Nanobody design against a PqqD family protein

The target is a PqqD family protein from Candidatus Altarchaeota.

Target sequence: MICPKAKGINKKSTGFKPVLVNDNEKAFIVDPKVFIVWSLCNGKNTIDDIRHKLEHKLGLGKKERIDVNILDVLSSLERIGLIEDQKLPAAT

Starting nanobody, numbered sequentially along the chain: QVQLQQSGGGLVQAGGSLRLSCAASGRTFSIFEMGWFRQAPGKEREFVGGIIWNLGITTYADSVRGRFTISRDDAKATVYLQMNSLKPEDTAVYYCATMLLKLGSPDSGGSIIWGQGTQVTVSS

Computed backbone of the complex, before any changes:
């Protein structure tokens, strides 16, 4: 069972532009949905928990579905150093 | 959809205080961030401060840090701007704004809804 854990920090910005800074001091402007995913990576939420919380935030529109693959978002965050390596054997 | 209704504003002397309110209605569960912008005559609209709704994280422009405070009432979906130690340069039209989450890919995930604006005038 994978419970992603965030790295880095949220930096203040001048506007509605979420900014995350990794441990190498590189800054990234992220989409609000990506920011929410990152903020939910507390080491206790499963990928399904994160998906459900994001979907609740977006409502239950029957004609439009969020086109966000949570695994793709998590892989991108890991690549830029904003979550811990998910392949580490945290479950063992 | 979300609608915003602002209240508060007016004329106040320098050094005084004023509190602005902004109430959201409609699909308020989709709110990502609420906050305040202002625009003085002849200037560009500038960010004043905001709160990321579910996390309670506040941010402020440097020009107002320490003097302005953002708070919220979750039950009423209402954000407040407490403005203390007001200066003549704070004179502007203040706009409440909210960024809503949208369906779709994560490359342009929000839309901004604006309140009607309210005049704040600080006399010296």
């Amino acid at each position: 069972m994978i419970c992603p854990k965030a790295k880095g920090i949220n930096k203040k910005s001048t506007g509605f532009k979420p900014v995350l800074v990794n441990d190498n001091e590189k800054a990234f402007i992220v989409d609000p949905k990506v920011f929410i995913v990152w903020s939910l990576c507390n080491g206790k939420n499963t990928i399904d928990d994160i998906r459900h919380k994001l979907e609740h935030k977006l409502g239950l529109g029957k004609k439009e579905r969020i086109d966000v693959n949570i695994l793709d978002v998590l892989s991108s965050l890991e690549r830029i150093g904003l979550i811990e390596d998910q392949k580490l054997p945290a479950a063992t | 959809q979300v609608q915003l209704q602002q209240s508060g504003g007016g004329l106040v002397q320098a050094g005084g205080s004023l509190r602005l309110s902004c109430a959201a209605s409609g699909r308020t569960f989709s709110i990502f961030e609420m906050g305040w912008f202002r625009q003085a005559p002849g200037k560009e609209r500038e960010f004043v401060g905001g709160i990321i709704w579910n996390l309670g994280i506040t941010t402020y422009a440097d020009s107002v840090r320490g003097r302005f405070t953002i708070s919220r009432d979750d039950a009423k979906a209402t954000v407040y701007l407490q403005m203390n130690s007001l200066k003549p340069e704070d004179t502007a039209v203040y706009y409440c704004a909210t960024m809503l989450l949208k369906l779709g890919s994560p490359d342009s995930g929000g839309s901004i809804i604006w309140g009607q604006g309210t005049q704040v005038t600080v006399s010296s």

All structures and binding outcomes described here are computed predictions rather than measurements.

The first candidate makes the replacements Ala97Gly, Leu101Ile and Ser105Asp in CDR3 of the starting binder, the initial reference. On the target, Ala97 contacts Phe16, Leu101 rests against Pro32, Lys33, Ile36 and Lys57, and Ser105 forms a backbone hydrogen bond to Lys33. In simulations of the complex, this variant binds less favorably than the reference. It has no reliable modelled pose, so the responsible replacement is unknown.

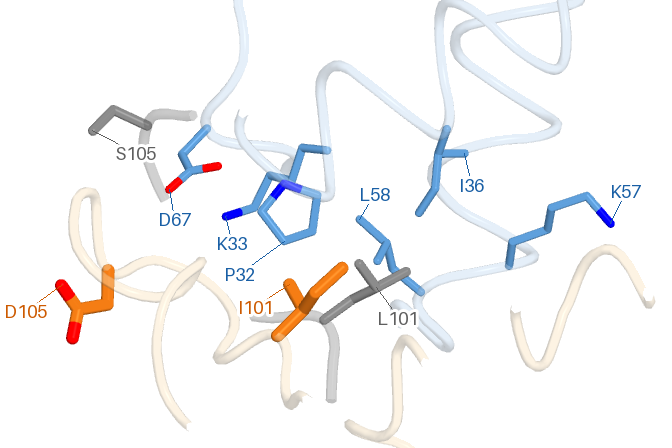
Leu101Ile and Ser105Asp near target Pro32, Lys33 and Ile36, with old side chains in gray, new ones in orange and target residues in blue. The close-ups each come from a single predicted structure, whose polar contacts are dashed; some don't hold up in repeat predictions, and the text doesn't count them.

The next candidate combines Ser30Gly in CDR1, Asn54Val in CDR2 and Lys102Asn in CDR3. Ser30 grazes the target's Lys57, Asn54 hydrogen-bonds to it, and Lys102 bonds through its backbone to target Lys33. Following these replacements, the binder is predicted to bind more strongly, and it becomes the reference. Val54 nestles against target Ile36, Lys57 and Leu58, Gly30 pairs with the backbone of Leu58, and Asn102 keeps the Lys33 bond. Binder Leu103 also gains a backbone pairing with target Asp67. Valine plausibly suits this largely nonpolar helical surface, although its contribution is not isolated.

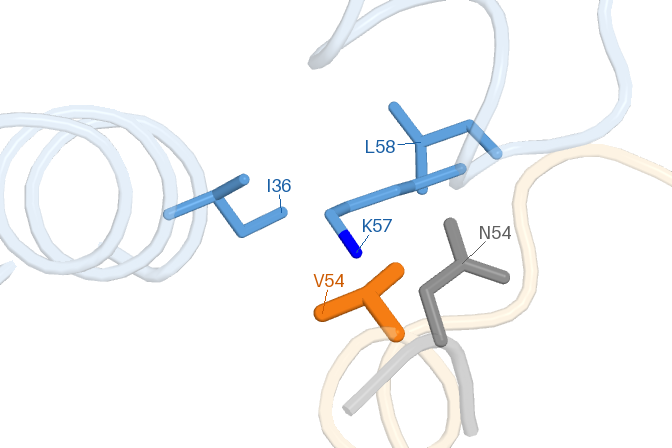
Asn54Val with target Ile36, Lys57 and Leu58, the old binder superimposed on the new pose.

Phe29Ser in CDR1 is then paired with Thr58Pro in CDR2. Phe29 lies against the target's Gly59, Leu60 and Glu64, while Thr58 has no stable contact. The pair has a neutral influence on predicted binding, and the reference stands. Ser29 only brushes the same loop and Pro58 makes no lasting contact, suggesting that the aromatic ring is dispensable.

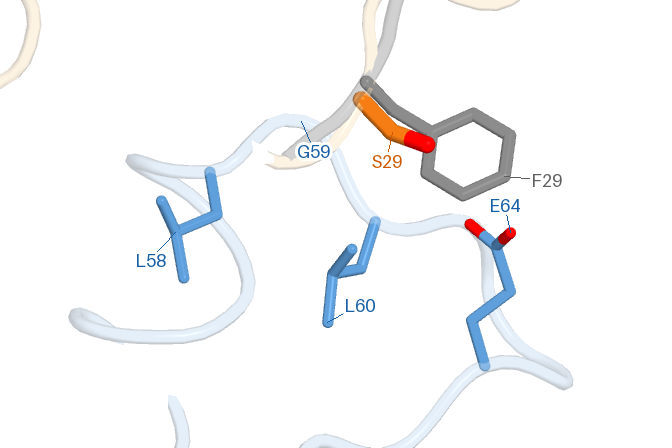
Phe29Ser beside target Leu58, Gly59, Leu60 and Glu64.

Another candidate carries Val54Gln, Ser105Trp and Asp107Gln. Val54 sits on the target's Ile36, Lys57 and Leu58, Ser105 has its backbone bond to Lys33, and Asp107 in CDR3 skims Asp31. For this combination, the model expects binding to fall. Trp105 spreads over target Lys33, Val34, Asp67, Val68 and Val73, and Gln107 bonds to Lys33. Gln54 hydrogen-bonds to Lys57 but leaves Ile36 and Leu58, a loss of nonpolar contact that may outweigh those gains.

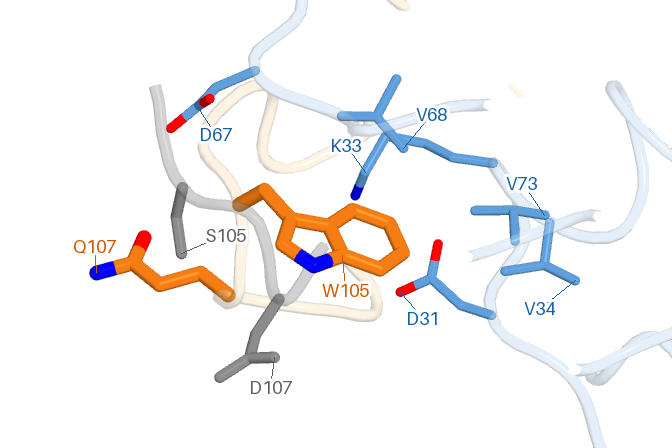
Ser105Trp and Asp107Gln among target Asp31, Lys33, Val34, Asp67, Val68 and Val73.

Phe32Leu in CDR1 comes next, with Ser108Thr in CDR3. Phe32 fits among the target's Pro18, Pro32, Phe35 and Ile36, and Ser108 hydrogen-bonds to Asp31 and the Lys33 backbone. For this pair, computed binding is lower. Leu32 shifts to target Lys33 and Leu58, and Thr108 loses steady contact. Leucine may fill the hydrophobic site poorly, and threonine's extra methyl group may hinder the polar one.

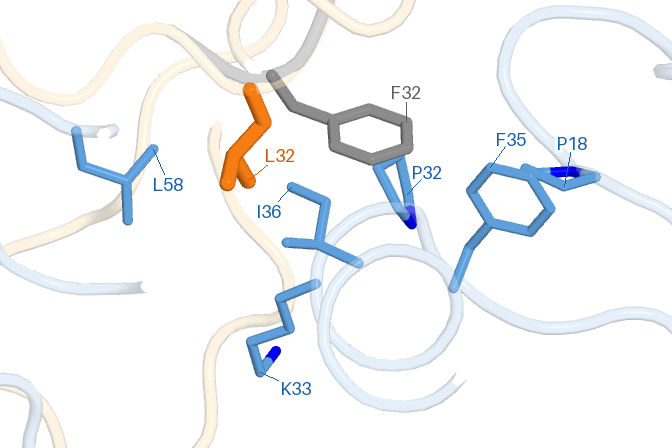
Phe32Leu with target Pro18, Pro32, Lys33, Phe35, Ile36 and Leu58.

Thr98Pro and Gly104Glu alter CDR3 residues that only lightly touch the target, at Phe16 and Asp67 respectively. In simulations, this variant binds far less favorably than the reference. No dependable pose emerges. Proline could distort the base of the loop, while glutamate removes glycine's flexibility and brings negative charge toward Asp67.

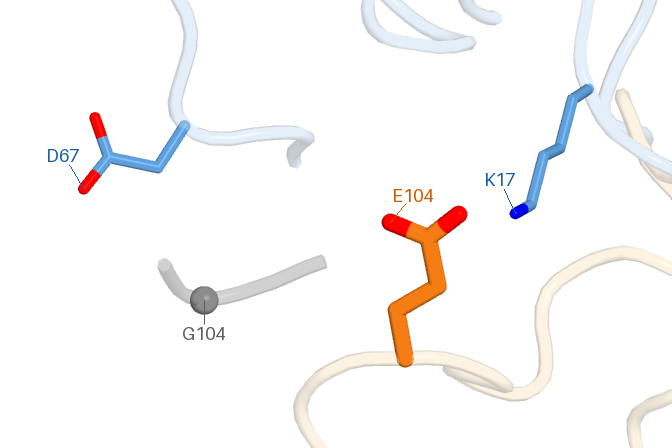
Gly104Glu near target Lys17 and Asp67, placed on the reference pose.

The following candidate joins Glu33Ile in CDR1 to Pro106Ser in CDR3. Glu33 contacts the target's Phe16, and Pro106 grazes Lys33 and Asp67. After these replacements, the binder is expected to bind about as strongly as before, so neither is kept. Ile33 retains the Phe16 contact, implying that it needs no charge, and Ser106 has no steady partner. Binder Ser108 loses its hydrogen bonds, perhaps offset by a new one from Gly109 to target Asp31.

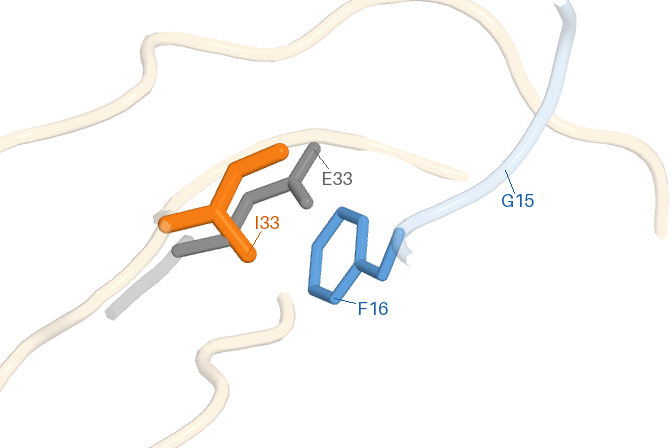
Glu33Ile beside target Gly15 and Phe16.

Gly104Asp and Pro106Leu change CDR3 where Gly104 skims the target's Asp67 and Pro106 skims both Asp67 and Lys33. Together they disfavor binding in the model. Asp104 makes no stable contact, Leu106 hardly reaches Asp67, and binder Ser108 loses part of its hold on target Asp31 and Lys33. As with Glu104, an acid near Asp67 may be repelled.

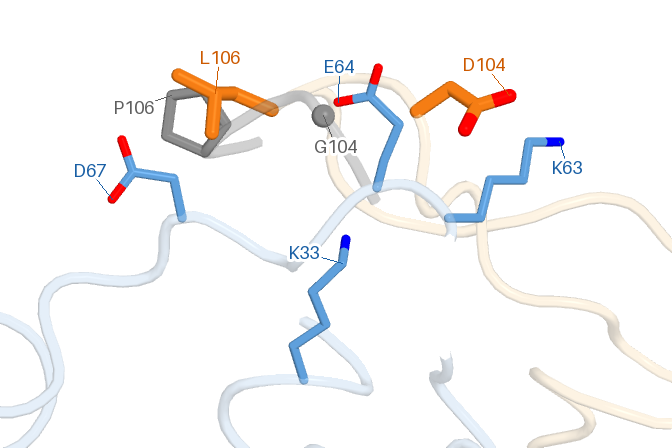
Pro106Leu and Gly104Asp near target Lys33, Lys63, Glu64 and Asp67.

Val54Glu is tried with Ser105Thr. Val54 covers the target's Ile36, Lys57 and Leu58, and the Ser105 backbone bonds to Lys33. The model expects binding to fall sharply. It finds no trustworthy pose. Burying a carboxylate against Ile36 and Leu58 would probably be costly despite the nearby lysine, though Thr105 may share the blame.

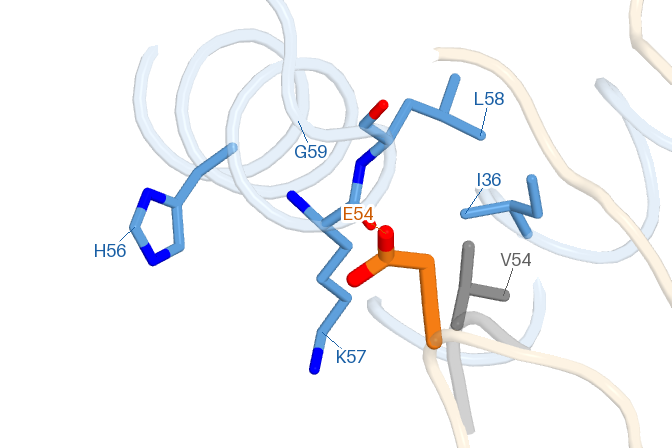
Val54Glu near target Ile36, Lys57 and Leu58, placed on the reference pose.

The next candidate contains Glu33Leu, Ser108Thr and, in CDR3, Ile112Lys. Glu33 and Ile112 both contact the target's Phe16, while Ser108 bonds to Asp31 and Lys33. For this set, predicted binding is much lower. The pose is unresolved, but Lys112 would bring a charge to the hydrophobic enclosure around Phe16, and Thr108 has already appeared in a weaker prediction.

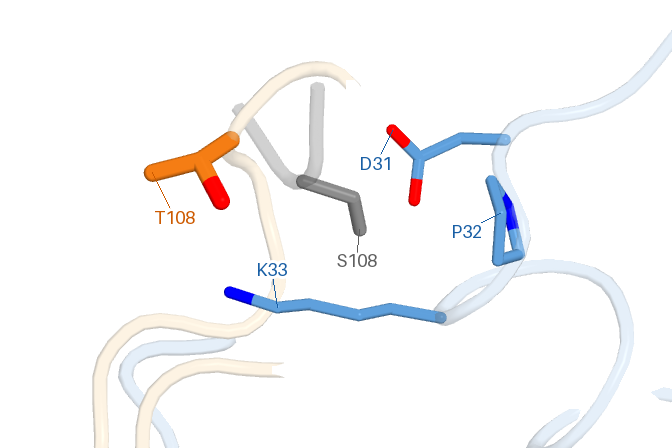
Ser108Thr near target Asp31, Pro32 and Lys33, placed on the reference pose.

Met99Asp and Ser108Asp both lie in CDR3, where Met99 rests on the target's Phe16 and Ser108 hydrogen-bonds to Asp31 and Lys33. The simulated variant binds much less favorably than the reference. Without a reliable pose, chemistry suggests two liabilities: one carboxylate faces an aromatic ring, and the other faces the like charge of Asp31.

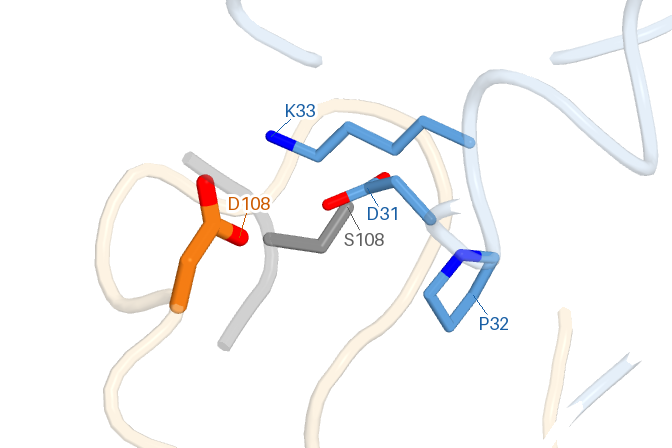
Ser108Asp near target Asp31, Pro32 and Lys33, placed on the reference pose.

Phe29Ser returns, now with Ile57Gln in CDR2. Phe29 contacts the target's Gly59, Leu60 and Glu64, and Ile57 just reaches Asn10. Following these replacements, the binder is predicted to bind more strongly, and both pass into the new reference. Ser29 stays against target Leu60, while Gln57 hydrogen-bonds to Asn10 and lies along Lys12. Because Ser29 appeared in a neutral pair earlier, the fit of glutamine to this polar loop is the likelier cause.

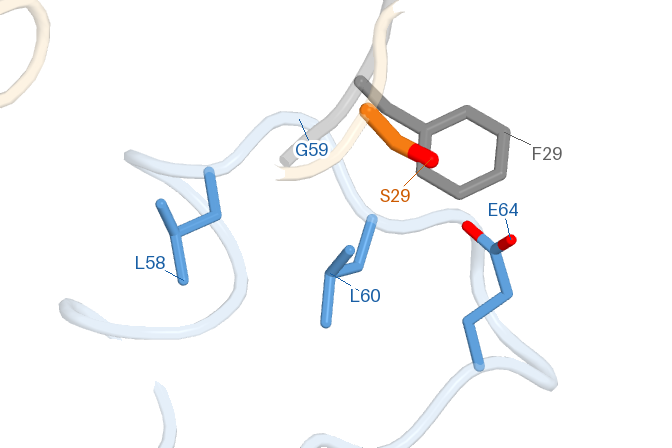
Phe29Ser with target Leu58, Gly59, Leu60 and Glu64.

A further candidate makes Val54Ala, Gln57Arg and Met99Tyr. On the target, Val54 contacts Ile36, Lys57 and Leu58, Gln57 engages Asn10 and Lys12, and Met99 touches Phe16. These replacements disfavor modelled binding. Tyr99 adds contact with target Pro32, but Ala54 keeps only Lys57 and Arg57 finds no steady partner. Alanine is probably too short for its patch, and arginine may be repelled by Lys12.

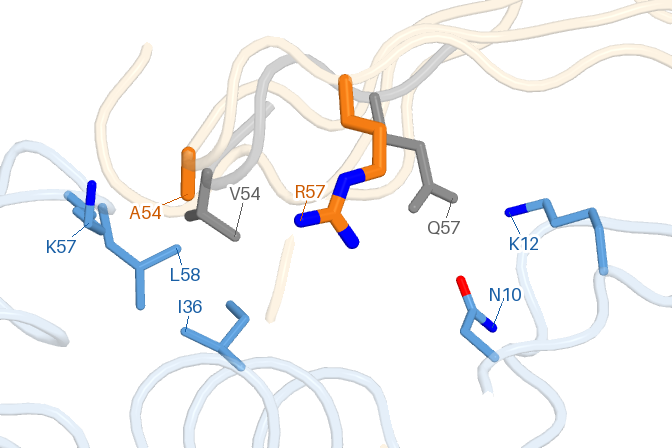
Val54Ala and Gln57Arg with target Asn10, Lys12, Ile36, Lys57 and Leu58.

Gly35Tyr in CDR1 accompanies Thr59Gln in CDR2. Gly35 lies at the edge of contact with the target's Phe16, and Thr59 leans on Lys12. Here the model expects binding to drop steeply. No credible pose is obtained. A tyrosine ring could occupy the space that Phe16 needs, although an effect of Gln59 cannot be excluded.

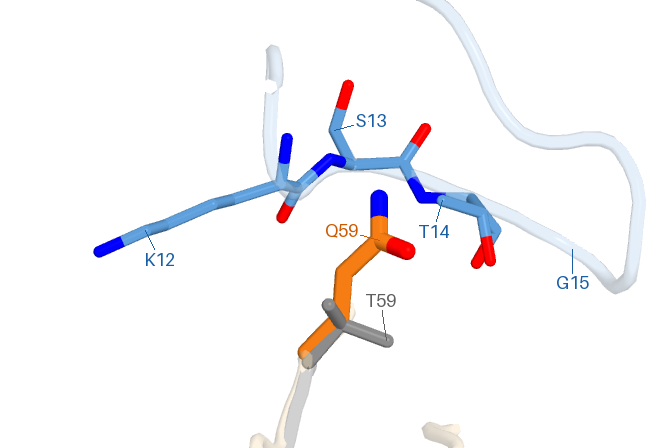
Thr59Gln near target Lys12, Ser13, Thr14 and Gly15, placed on the reference pose.

Met99Tyr is next combined with Asp107Gly. Met99 contacts the target's Phe16, and Asp107 brushes Lys33. For this pair, predicted binding is lower. Tyr99 touches target Phe16 and Pro32, and Gly107 gains a backbone bond to Lys33, while binder Ser108 stops resting against that lysine. These contacts do not readily explain the decline.

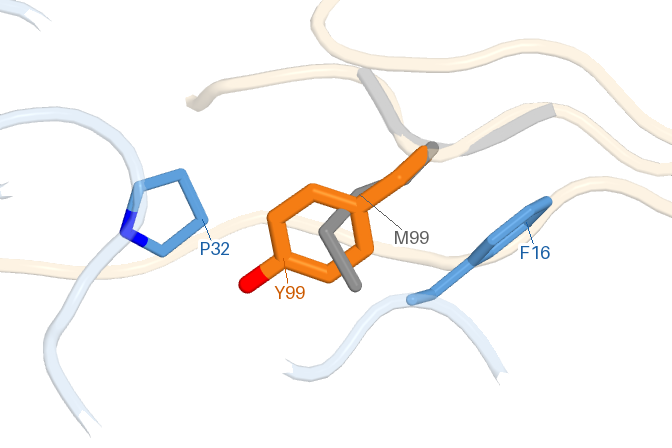
Met99Tyr with target Phe16 and Pro32.

Leu55His in CDR2 is tested with Pro106Leu. Leu55 lies on the target's Phe35 and Ser39, and Pro106 against Asp67. In simulations, the variant binds far less favorably than the reference. His55 retains only Phe35, and Leu106 moves onto target Lys33, Val34 and Val68. Binder Ser108 loses its bonds to target Asp31, and Val54 leaves Leu58, suggesting that both loops are displaced.

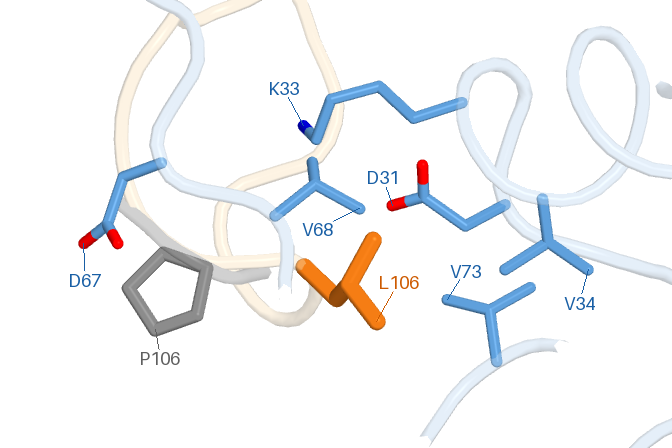
Pro106Leu among target Asp31, Lys33, Val34, Asp67 and Val68.

Another candidate combines Gly30Glu, Pro106Tyr and Asp107Ser. Gly30 pairs with the backbone of the target's Leu58, Pro106 contacts Asp67, and Asp107 grazes Lys33. With these replacements, the binder is expected to bind much more weakly. Tyr106 forms a backbone bond to target Asp67 and Ser107 skims Asp31, but Glu30 loses the Leu58 pairing and binder Val54 also leaves Leu58. The close approach there may depend on glycine.

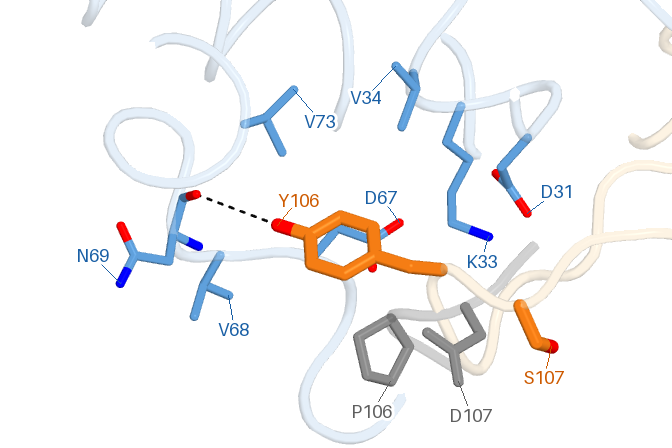
Pro106Tyr and Asp107Ser near target Asp31, Lys33 and Asp67, the old binder superimposed on the new pose.

Glu33Ala and Leu55Val shorten residues that contact the target's Phe16 and its Phe35 and Ser39, respectively. The pair favors predicted binding and is carried into the reference. Ala33 still touches Phe16, Val55 keeps Phe35, and binder Thr59 gains a hydrogen bond to the backbone of target Ser13. Smaller side chains may let the surfaces settle together. Removing charge alone seems an incomplete explanation, since the candidate with Ile33 brought no predicted gain.

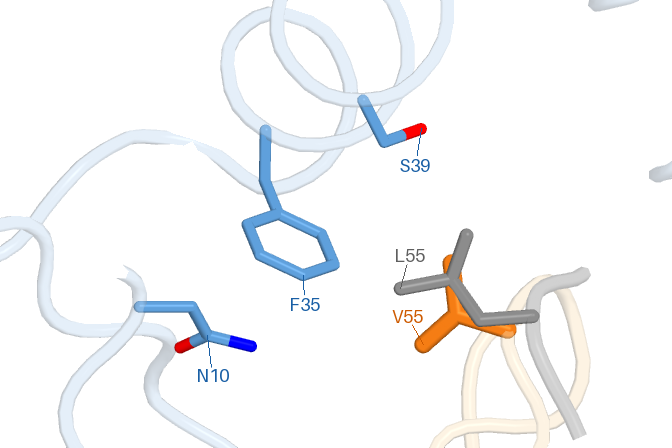
Leu55Val with target Asn10, Phe35 and Ser39.

Thr58Ile is paired with Met99Trp. Thr58 lightly touches the target's Lys12, and Met99 rests on Phe16. For this candidate, computed binding is about steady, and the reference remains. Ile58 stays peripheral, while Trp99 reaches target Phe16, Lys17 and Pro32. Binder Thr59 loses its contacts with target Lys12 and Ser13, which may cancel that gain. Tolerance of tryptophan argues against size alone explaining the Tyr99 results.

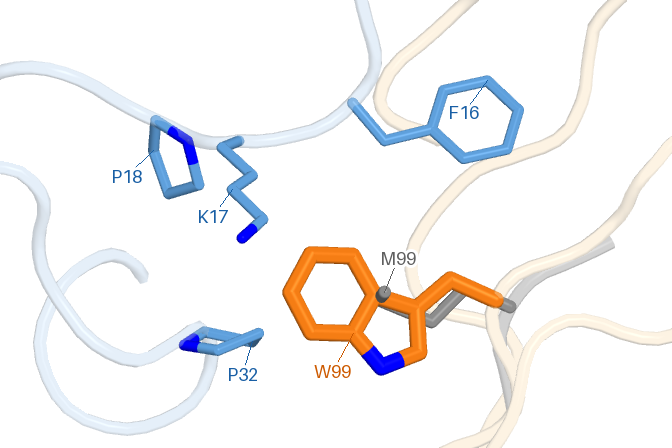
Met99Trp with target Phe16, Lys17, Pro18 and Pro32.

The best design therefore carries Phe29Ser, Ser30Gly, Glu33Ala, Asn54Val, Leu55Val, Ile57Gln and Lys102Asn. It is predicted to bind far better than the starting nanobody, with moderate confidence in the modelled interface.

Final sequence: QVQLQQSGGGLVQAGGSLRLSCAASGRTSGIFAMGWFRQAPGKEREFVGGIIWVVGQTTYADSVRGRFTISRDDAKATVYLQMNSLKPEDTAVYYCATMLLNLGSPDSGGSIIWGQGTQVTVSS

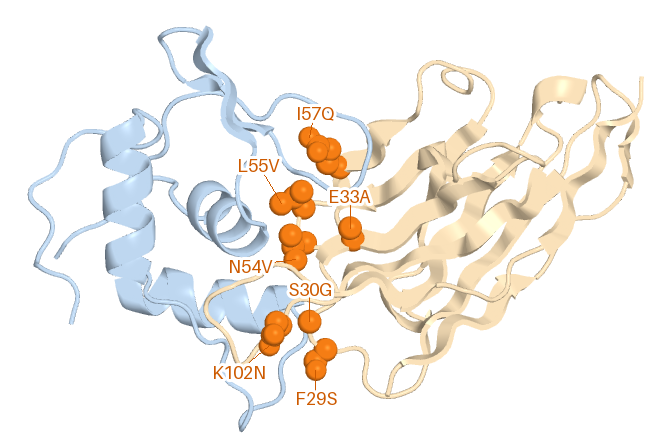
The final complex, with the target in pale blue, the binder in pale orange and side chains that differ from the start as orange spheres.

The predictions favor a binder that encloses the target's Phe16 with nonpolar side chains, here Ala33, framework Phe37 and Phe47, Ala97 and Met99, with glycine at binder position 35 leaving room. Against the target's helices, they favor an aromatic Phe32 among Pro32, Phe35 and Ile36, a compact Val54 on Ile36 and Leu58, and Val55 on Phe35. The polar margins suit small or uncharged binder residues: Gly30 at the backbone of target Leu58, Gln57 and Thr59 along target Lys12 and Ser13, and Ser108 at target Asp31, with the CDR3 backbone bonding to target Lys33 and Asp67. Because replacements were made in groups, each preference is an inference. On that basis, the predictions argue against charge or crowding around target Phe16, polar or very short side chains at binder position 54, acids at 104 and 108, and bulky residues at 106.